The target is a kinesin light chain from Rotaria sp. Silwood2, possibly a single domain of the protein. Its binding site is a mostly helical surface with several short loops, rich in acidic side chains. The binder is an antibody Fv, whose residues are labelled heavy or light and numbered sequentially along each chain.

Target sequence: MHPNLGDTFNNIGEIYLSNGHSYEARINLEKALEIRLKSLPTDHPTLSASYSNLGCAYDRMGNSGKAIEYHKKSLDISLKSMPKNHPDLATTYNNMAECYSELDDLALALFYHKKTLKIRLKSLSNDHPDIINSYSNIGSLYTDEQKYKLALKYLKKAISKSSSATITKNYWIVYVLI

Starting design: VH: QVQLQESGPGLVAPSQSLSITCTVSGFSLAHRSFNWVRQPPGKGLEWLGMILKDGFTYYNSALKSRLSISKDNSKSQVFLKMNSLHTDDTARYYCARFPDEKKAYWGQGTTLTVSS VL: DIVLTQSPASLSASVGETVTITCRASGNNDNGLAWYQQKQGKSPQLLVYYANKLADGVPSRFSGSGSGTQYSLKINSLQPDDFGSYYCQHYYSQRSTFGGGTKLEIK

Backbone model:
């Protein structure tokens, strides 16, 4: 099978994914992966992208367990080929954290959101929206664990870097719970 | 402890619009997906749509043109809007979180009657 | 799109009997299948997830089985509290679907 056909199926899959057609996306992305596996070394960065796309497709289908399996395969390749503070690693960790949140594994969700934050703090400006989102995500998860003092710590950092009315309101809601 | 509680108008005339609110406690909306399901009297369950943690929505294809799902993370509320109501839309409306792991969460439901 | 065909539509049984309800999917649903019990006037209650795993607090006389397109819910030694309606559900989708339901009545 010609490698260009793998790219064609991947592009079709990405279009379906962006349009919310997650089953059609998965079908095309699996075809792309099959073709790419026959023509690329197992540690090729293009396979990391394929695994990441499949992780996203399965997550949108509501299969967070399978999504995590694919994100782990993507991560295995990326850790061998990228600096440990590369922004793409933060994206993968963030996606894994959101899958663990859907599974109600708050410990692992927090673990991967903190890894995400660590990388973003080293690679992005202090007021970058992604850093603000990471602080807010961690605060929300500590709220779910009823660890309200820790939740306020992280939400306060998100507020100090943002004029978001939503994050400020969430802070005060949690503050009242203490 | 997680709780879902629906509230809505109870009685609505045909051709008007419906707005039902699901108030969520014990969970952050930012990291989880939620679903709307209805059950006409004496009939089975019908899925209406869902909203993902990032705000993407999916709808029952037969009803898609009339449905809108949204949320407000800061109020812990998920909203269902339905336009151009028919008497066939008479049902109990549930918000729910489907099992991704060992638990599912359903509200008690709120009854909508569409009648003149 | 997965269509769930649930059978039988109604079933009469006595306390102490064992019953089986089936759910046939129109395509492979990656074992994203759940079973619910619904009592009159109440919301559905989860019994089984991932086709064969019991939800918390569900008695072990309930069991789910199957994979691919063929699924079953088995209730051993029926108790008076087990009578009501049962639904299968496919929940891995951008579009969830339910079976038509099975009404389990006391004989």
């Amino acid at each position: 099978m010609h490698p260009n056909l793998g790219d064609t199926f991947n592009n079709i899959g990405e279009i379906y994914l962006s349009n919310g057609h997650s089953y059609e996306a998965r079908i095309n992305l699996e075809k792309a992966l099959e073709i790419r596996l026959k023509s690329l070394p197992t540690d090729h960065p293009t396979l990391s992208a394929s695994y990441s796309n499949l992780g996203c497709a399965y997550d949108r289908m509501g299969n967070s367990g399978k999504a995590i399996e694919y994100h782990k395969k993507s991560l295995d390749i990326s850790l061998k080929s990228m600096p440990k503070n590369h922004p793409d690693l933060a994206t993968t960790y963030n996606n894994m954290a959101e899958c663990y949140s859907e599974l109600d594994d708050l410990a692992l969700a927090l673990f991967y959101h903190k890894k995400t934050l660590k990388i973003r703090l080293k690679s992005l400006s202090n007021d970058h929206p992604d850093i603000i989102n990471s602080y807010s995500n961690i605060g929300s998860l500590y709220t779910d664990e009823q660890k309200y003092k820790l939740a306020l710590k992280y939400l306060k950092k998100a507020i100090s870097k943002s004029s978001s009315a939503t994050i400020t309101k969430n802070y005060w809601i949690v503050y009242v719970l203490i | 402890q997680v709780q879902l509680q629906e509230s809505g108008p109870g009685l609505v005339a045909p051709s008007q619009s419906l707005s039902i609110t699901c108030t969520v406690s014990g969970f952050s909306l930012a990291h989880r997906s939620f679903n709307w399901v209805r059950q006409p009297p004496g009939k089975g369950l019908e899925w209406l749509g869902m909203i993902l943690k990032d705000g993407f929505t999916y709808y029952n294809s037969a009803l898609k043109s009339r449905l809108s799902i949204s949320k407000d993370n800061s109020k812990s509320q998920v909203f269902l809007k339905m336009n151009s109501l028919h008497t066939d839309d008479t049902a109990r409306y549930y918000c729910a979180r489907f099992p991704d792991e060992k638990k599912a969460y359903w509200g008690q439901g709120t009854t909508l009657t569409v009648s003149s | 799109d997965i269509v769930l065909t649930q059978s039988p539509a109604s079933l009469s049984a006595s306390v102490g009997e064992t019953v089986t309800i089936t759910c046939r999917a129109s395509g492979n649903n990656d074992n994203g299948l759940a079973w619910y019990q619904q009592k009159q006037g109440k919301s559905p209650q989860l019994l089984v997830y991932y086709a064969n795993k019991l939800a918390d607090g569900v008695p072990s006389r309930f069991s789910g089985s199957g994979s691919g397109t063929q699924y079953s819910l088995k209730i051993n030694s029926l108790q008076p509290d087990d009578f009501g309606s049962y639904y299968c559900q496919h929940y891995y989708s951008q579009r969830s679907t339910f079976g038509g339901g099975t009404k389990l009545e006391i004989k």

All structures and outcomes below come from computational prediction, and none is measured in an assay.

In the starting model, the heavy chain faces target Asp59, Arg60, Glu98, Glu102, Asp104 and Asp144. Light CDR-L3 lies against target Ser22, Met61, Gly62 and Asn63. Each round alters the parent, meaning the best design up to that point.

## Round 1: heavy Y58N

Heavy Tyr58, in CDR-H2, rests on target Gly20 and hydrogen-bonds to target Ser22. It seems that Y58N, placed in the parent, is strongly unfavorable to predicted binding. The variant cannot be positioned on the target with confidence, so there are no new contacts to interpret and the cause remains open. The parent is kept.

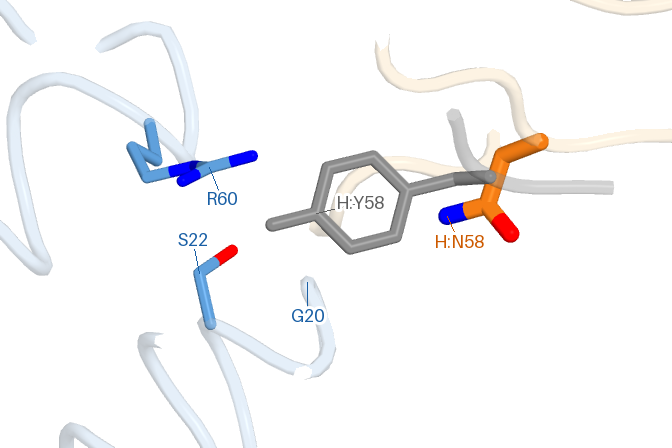
Heavy Y58N near target Gly20, Ser22 and Arg60, with the old side chain gray, the new one orange and target residues blue. Here and below, any dashes link polar atoms that lie close in one sampled model; the text counts only contacts that most of the models share.

## Round 2: heavy D100S

Heavy Asp100, in CDR-H3, hydrogen-bonds to target Ser64, packs against Ser64 and Leu103, and lies close to the like charge of Glu102. If D100S goes ahead, the parent is expected to be outperformed as a binder. Heavy Ser100 keeps the Leu103 contact and hydrogen-bonds to the backbone of Glu102. A small neutral side chain probably relieves repulsion while still offering a polar group. D100S is carried forward.

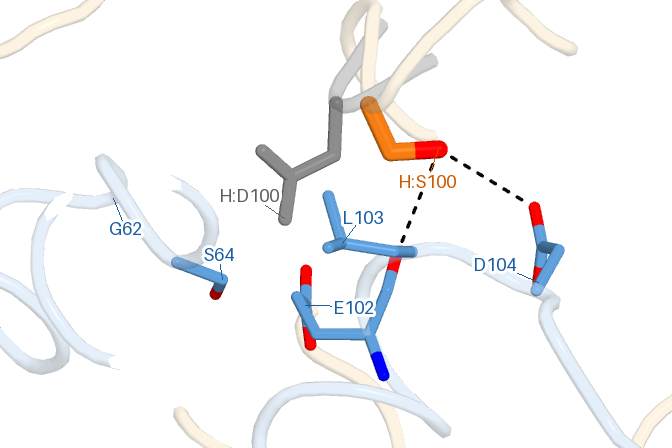
Heavy D100S with target Ser64, Glu102 and Leu103.

## Round 3: heavy D54W / light Y92F

Heavy Asp54, in CDR-H2, forms a salt bridge with target Arg60, and light Tyr92, in CDR-L3, packs against target Asn63. Relative to the parent, D54W/Y92F gives a poorer predicted binder and is dropped. Heavy Trp54 lies against target Asp59 and Arg60, light Phe92 still touches Asn63, and heavy His31 loses a hydrogen bond to target Ser140. Trading a charge pair for packing is a plausible cost, although the two replacements cannot be separated.

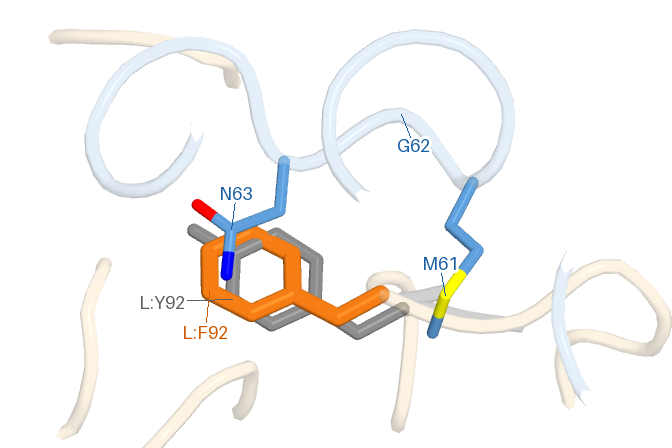
Light Y92F with target Met61, Gly62 and Asn63.

## Round 4: heavy Y58S

In this parent, heavy Tyr58 packs on target Gly20 and hydrogen-bonds to its backbone and to Ser22. Y58S appears inconsequential for predicted binding and is not adopted. Heavy Ser58 has no lasting contact, but bonds appear elsewhere: heavy Gln1 to target Gln146, light Asp30 to target Arg26, and light Gln94 to the Gly20 backbone. These may compensate. The ring is evidently dispensable here, and the contacts do not explain why asparagine fares so differently in the earlier parent.

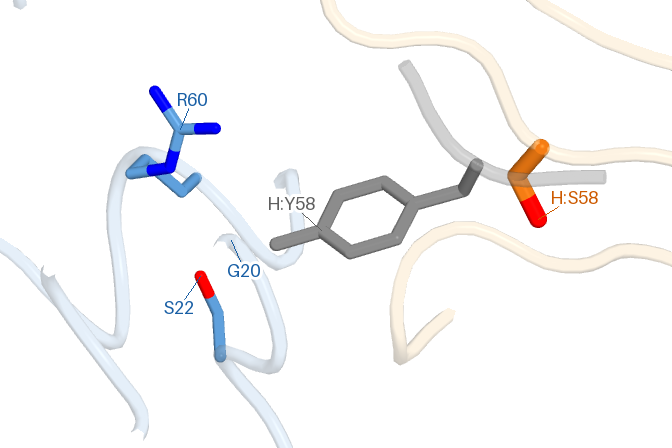
Heavy Y58S with target Gly20, Ser22 and Arg60.

## Round 5: light Q94L

Light Gln94, in CDR-L3, leans on target His21 and hydrogen-bonds to the backbone of Ser22. With Q94L in place, the parent is expected to remain the better binder, and it is retained. Light Leu94 packs against target Ser22 and Met61. Heavy Ser100 gains a bond to the target Leu103 backbone, while heavy His31 loses its bond to Ser140. A bulky, branched hydrocarbon may fit poorly against this partly polar patch.

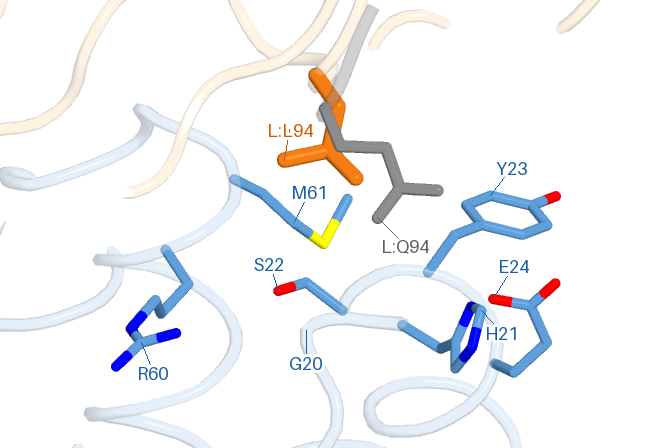
Light Q94L with target His21, Ser22 and Met61.

## Round 6: heavy Y105K

Heavy Tyr105, in CDR-H3, only grazes target Asp104. Compared with the parent, Y105K yields an equivalent predicted binder and is not carried forward. Heavy Lys105 finds no steady partner, suggesting that a positive charge helps little at the margin of the acidic surface. The bond from heavy His31 to target Ser140 disappears here too, so its loss alone need not be costly.

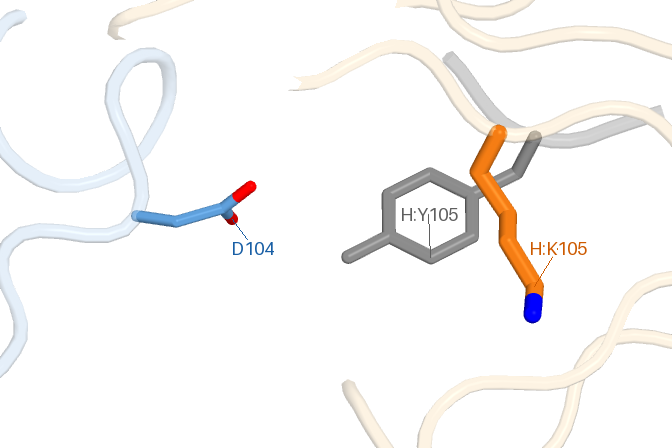
Heavy Y105K with target Asp104.

## Round 7: light S93G

Light Ser93, in CDR-L3, makes only glancing contact with target Met61. In the parent, S93G seems unfavorable to modelled binding, and serine stays. Light Gly93 forms a main-chain hydrogen bond with Met61, but light Gln94 no longer packs on target His21 and heavy His31 again loses Ser140. Glycine may loosen the loop, though the contacts give no clear explanation.

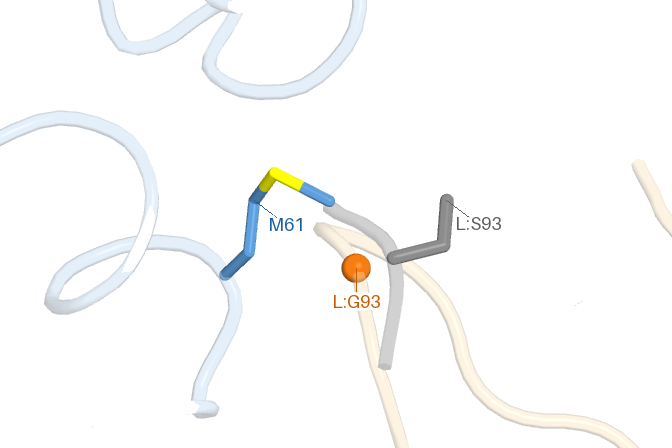
Light S93G with target Met61.

## Round 8: light G32S/Q94A

Light Gly32, in CDR-L1, has no steady contact with the target, while light Gln94 touches target His21 and bonds to the Ser22 backbone. If G32S/Q94A is introduced, the parent is predicted to be surpassed. Light Ser32 hydrogen-bonds to target Asn63, and light Ala94 makes a main-chain bond with target Met61. Heavy Tyr58 shifts from target Gly20 to a bond with the Arg60 backbone. Alanine may let the loop settle more closely than leucine does, but neither replacement can be credited alone. Both enter the parent.

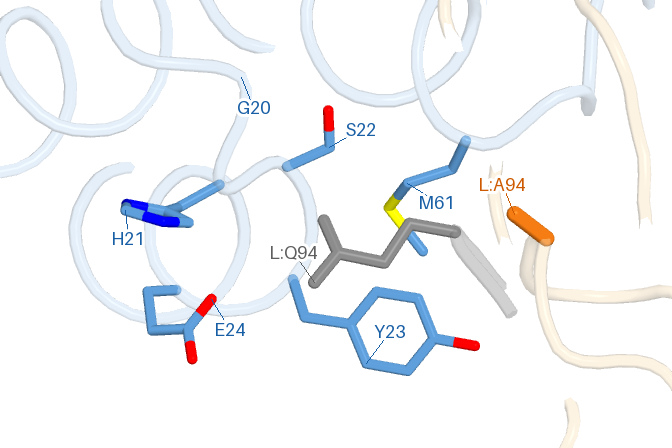
Light Q94A with target His21, Ser22, Tyr23 and Met61.

## Round 9: heavy S33H

Heavy Ser33, in CDR-H1, hydrogen-bonds to target Glu102 through both its backbone and its side chain. Relative to the parent, S33H makes a comparable binder in the prediction and is set aside. Heavy His33 keeps the backbone bond and packs on target Gly62 and Glu102, while heavy Lys53 gains a salt bridge to target Glu98. These gains may offset the missing hydroxyl bond.

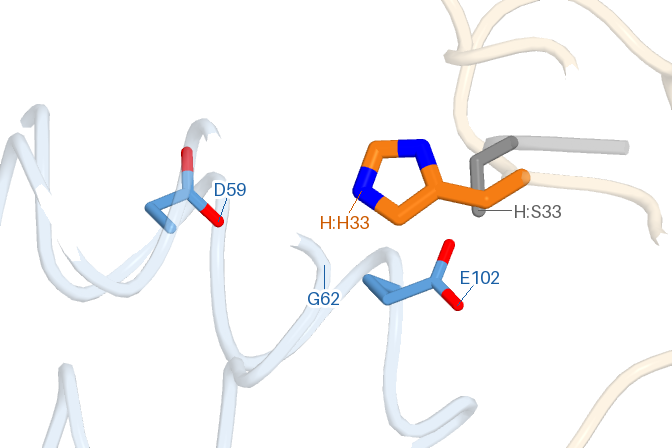
Heavy S33H with target Asp59, Gly62 and Glu102.

## Round 10: heavy K53N

Heavy Lys53, in CDR-H2, forms a salt bridge with target Asp59. It seems that K53N is unfavorable to computed binding, so the parent stands. Heavy Asn53 hydrogen-bonds to target Glu98, and heavy Phe56 gains contact with target Asn19. A short neutral amide is probably a weak substitute for a positive charge between two carboxylates.

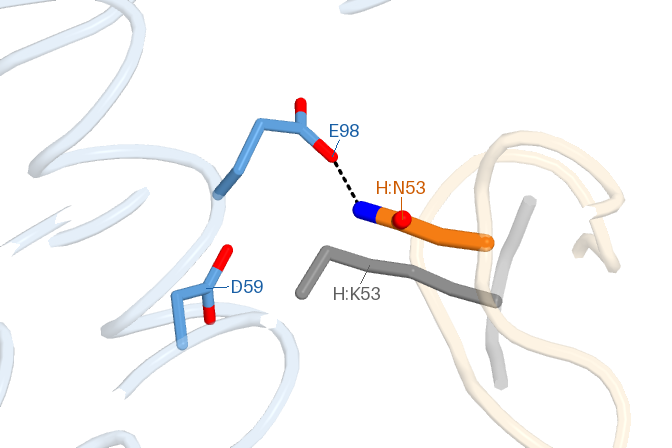
Heavy K53N with target Asp59 and Glu98.

## Round 11: heavy K53R

The starting point is again heavy Lys53, paired with target Asp59. If K53R goes ahead, the parent is expected to be outperformed. Heavy Arg53 forms salt bridges with both Asp59 and Glu98 and also packs on Glu98. Elsewhere, heavy His31 gains contact with target Leu141, and the light Ala94 backbone bonds to target Tyr23. The broad guanidinium group likely spans the two acids better than lysine can, while keeping the charge that asparagine lacks. K53R joins the parent.

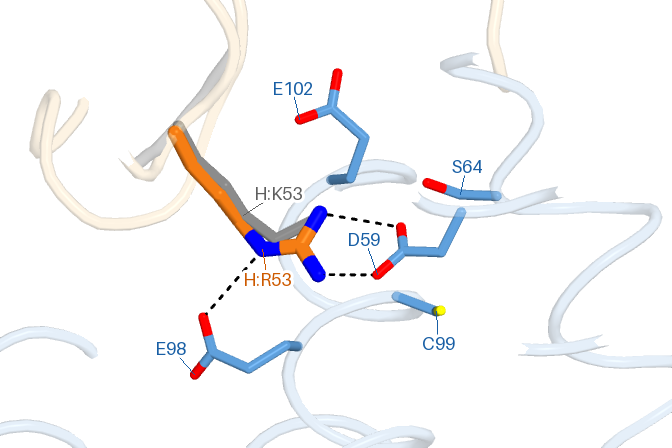
Heavy K53R with target Asp59, Glu98 and Glu102.

## Round 12: heavy S33T/L52D

Heavy Ser33 holds target Glu102 by backbone and side-chain hydrogen bonds, and heavy Leu52, in CDR-H2, packs against target Arg60. Against the parent, S33T/L52D makes a far poorer predicted binder and is discarded. Heavy Thr33 keeps only the backbone bond, and heavy Asp52 scarcely reaches Arg60. Heavy His31 loses target Ser101, Ser140 and Leu141, although a few contacts form elsewhere. Since histidine at 33 also lacks the side-chain bond yet is tolerated, suspicion falls on exchanging leucine's packing for a charge, but threonine's branching could contribute.

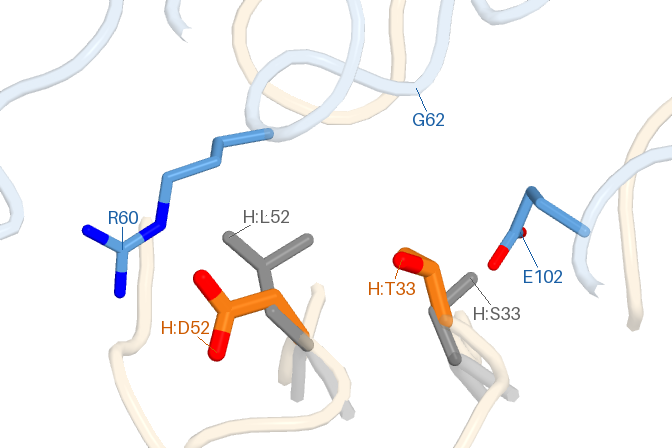
Heavy S33T/L52D with target Arg60, Gly62 and Glu102.

## Round 13: heavy E101K

Heavy Glu101, in CDR-H3, packs against target Leu103. Placed in the parent, E101K seems to make little difference to predicted binding and is not kept. Heavy Lys101 forms a salt bridge with target Asp105, and heavy Arg53 adds one with target Glu102. A charge pair at the edge of the site may be worth no more than the packing it replaces.

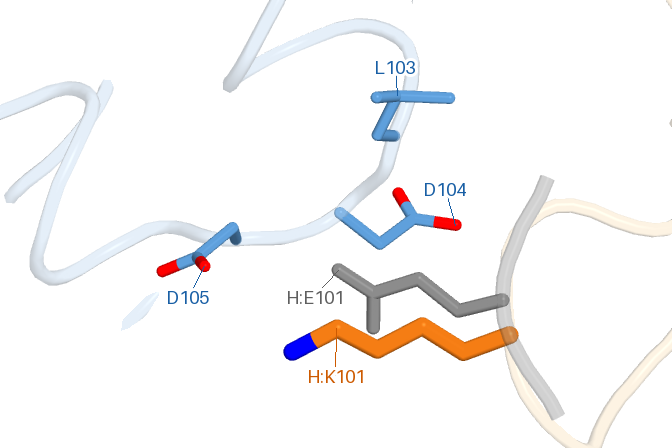
Heavy E101K with target Leu103, Asp104 and Asp105.

## Round 14: heavy E101K / light S96Y

Heavy Glu101 rests on target Leu103, and light Ser96, in CDR-L3, has no stable target contact. With E101K/S96Y, the parent is expected to be matched as a binder, and it remains in place. Heavy Lys101 now merely brushes target Leu103 and Asp105, while light Tyr96 hydrogen-bonds to the target Gly62 backbone. Heavy Tyr58 loses its packing on target Tyr23, and light Ser93 its bond to that residue, so gains and losses may cancel.

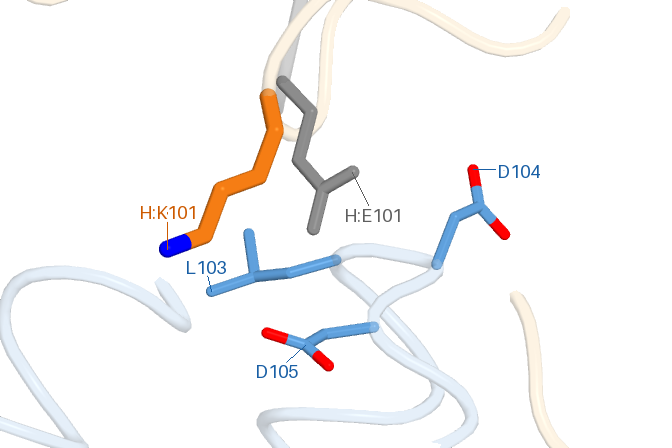
Heavy E101K with target Leu103, Asp104 and Asp105.

## Round 15: heavy D54E/F56P

In CDR-H2, heavy Asp54 pairs with target Arg60, and heavy Phe56 packs on target Gly20 and Arg60. Relative to the parent, D54E/F56P produces a weaker modelled binder and is dropped. Heavy Glu54 loses the salt bridge and sits near the like charge of target Asp59, while heavy Pro56 makes no steady contact. Heavy His31 also loses target Leu141, and heavy Tyr58 its bond to target Ser22. The longer acid, the missing ring or proline's constraint on the loop could each be responsible.

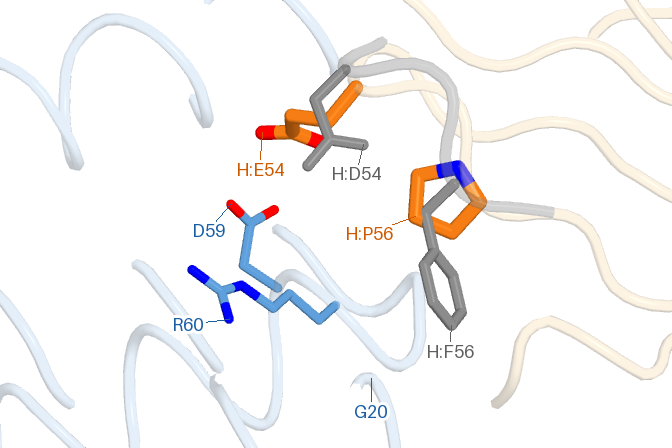
Heavy D54E/F56P with target Gly20, Asp59 and Arg60.

## Round 16: heavy R53T/R97Y

Heavy Arg53 bridges target Asp59 and Glu98. Heavy Arg97, in CDR-H3, forms salt bridges with target Glu102 and Asp104 and bonds to the Glu102 backbone. It appears that R53T/R97Y is highly unfavorable to predicted binding, and the parent is retained. No reliable arrangement of the complex emerges. Removing both positive charges probably leaves the acidic surface without key partners, although the share due to each is unknown.

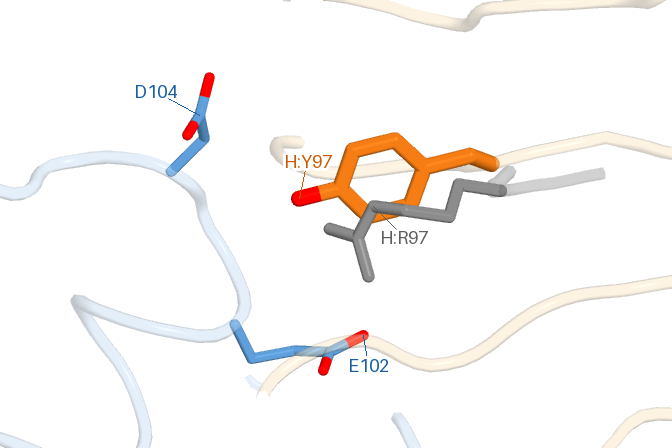
Heavy R97Y with target Glu102 and Asp104.

## Round 17: light S93Y

Light Ser93 now hydrogen-bonds to target Tyr23 and packs on Tyr23 and Met61. If S93Y is made, the parent is predicted to stay the better binder, so serine is kept. Light Tyr93 packs on target Tyr23, Arg26 and Met61 and makes a main-chain bond with Met61. However, the serine's bond is gone, as are backbone bonds from light Tyr92 to target Asn63 and light Ala94 to Tyr23. Heavy Tyr58 also leaves Tyr23. The large ring probably displaces its neighbors.

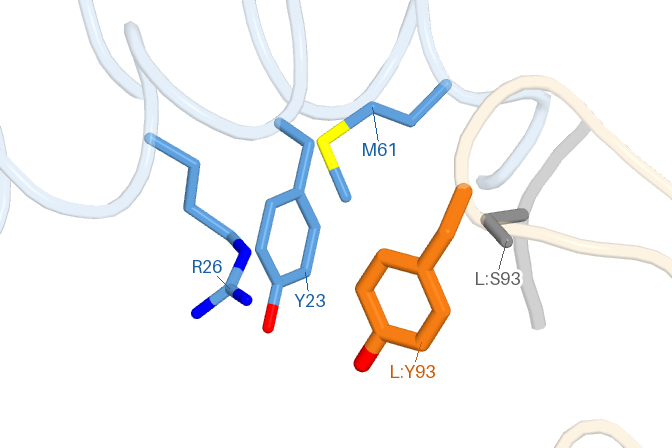
Light S93Y with target Tyr23, Arg26 and Met61.

## The final design

The best design is the round 11 variant, carrying heavy K53R/D100S and light G32S/Q94A. Its interface is modelled with confidence, and it is predicted to bind far better than the starting design.

Final design: VH: QVQLQESGPGLVAPSQSLSITCTVSGFSLAHRSFNWVRQPPGKGLEWLGMILRDGFTYYNSALKSRLSISKDNSKSQVFLKMNSLHTDDTARYYCARFPSEKKAYWGQGTTLTVSS VL: DIVLTQSPASLSASVGETVTITCRASGNNDNSLAWYQQKQGKSPQLLVYYANKLADGVPSRFSGSGSGTQYSLKINSLQPDDFGSYYCQHYYSARSTFGGGTKLEIK

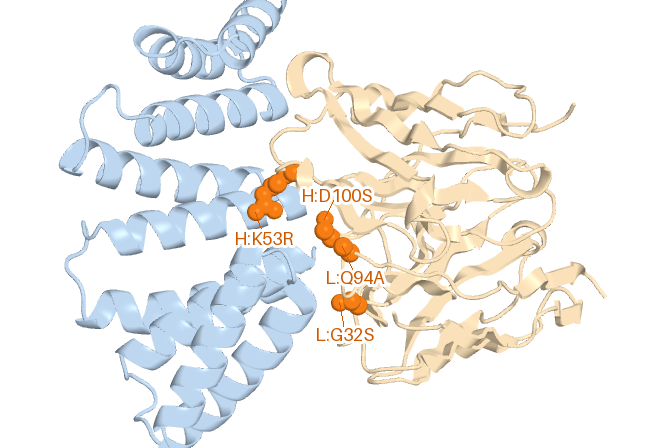
The whole final complex, with the target pale blue, the binder pale orange and side chains that differ from the start as orange spheres.

The predictions favor positive charge aimed directly into the target's acidic core. Heavy Arg53 serves Asp59 and Glu98, heavy Arg97 serves Glu102 and Asp104, and heavy Arg32, never varied, serves Asp104 and Asp144. Heavy His31 adds hydrogen bonds and packing nearby. Beside target Glu102, heavy 100 favors neutral serine over aspartate, and heavy 33 accepts serine or histidine. Peripheral lysines at heavy 101 and 105 bring no predicted gain.

Around target Arg60, the models favor keeping the short acid of heavy Asp54 and the hydrophobic packing of heavy Leu52 and Phe56, although these are tested only in paired replacements. Near target Tyr23, Met61 and Asn63, they favor small light-chain residues: serine at 93, and alanine at 94 together with serine at 32.

The predictions argue against neutralizing the central positive charges, placing an acid against a target acid, or using glycine or tyrosine at light 93, leucine at light 94 or asparagine at heavy 58.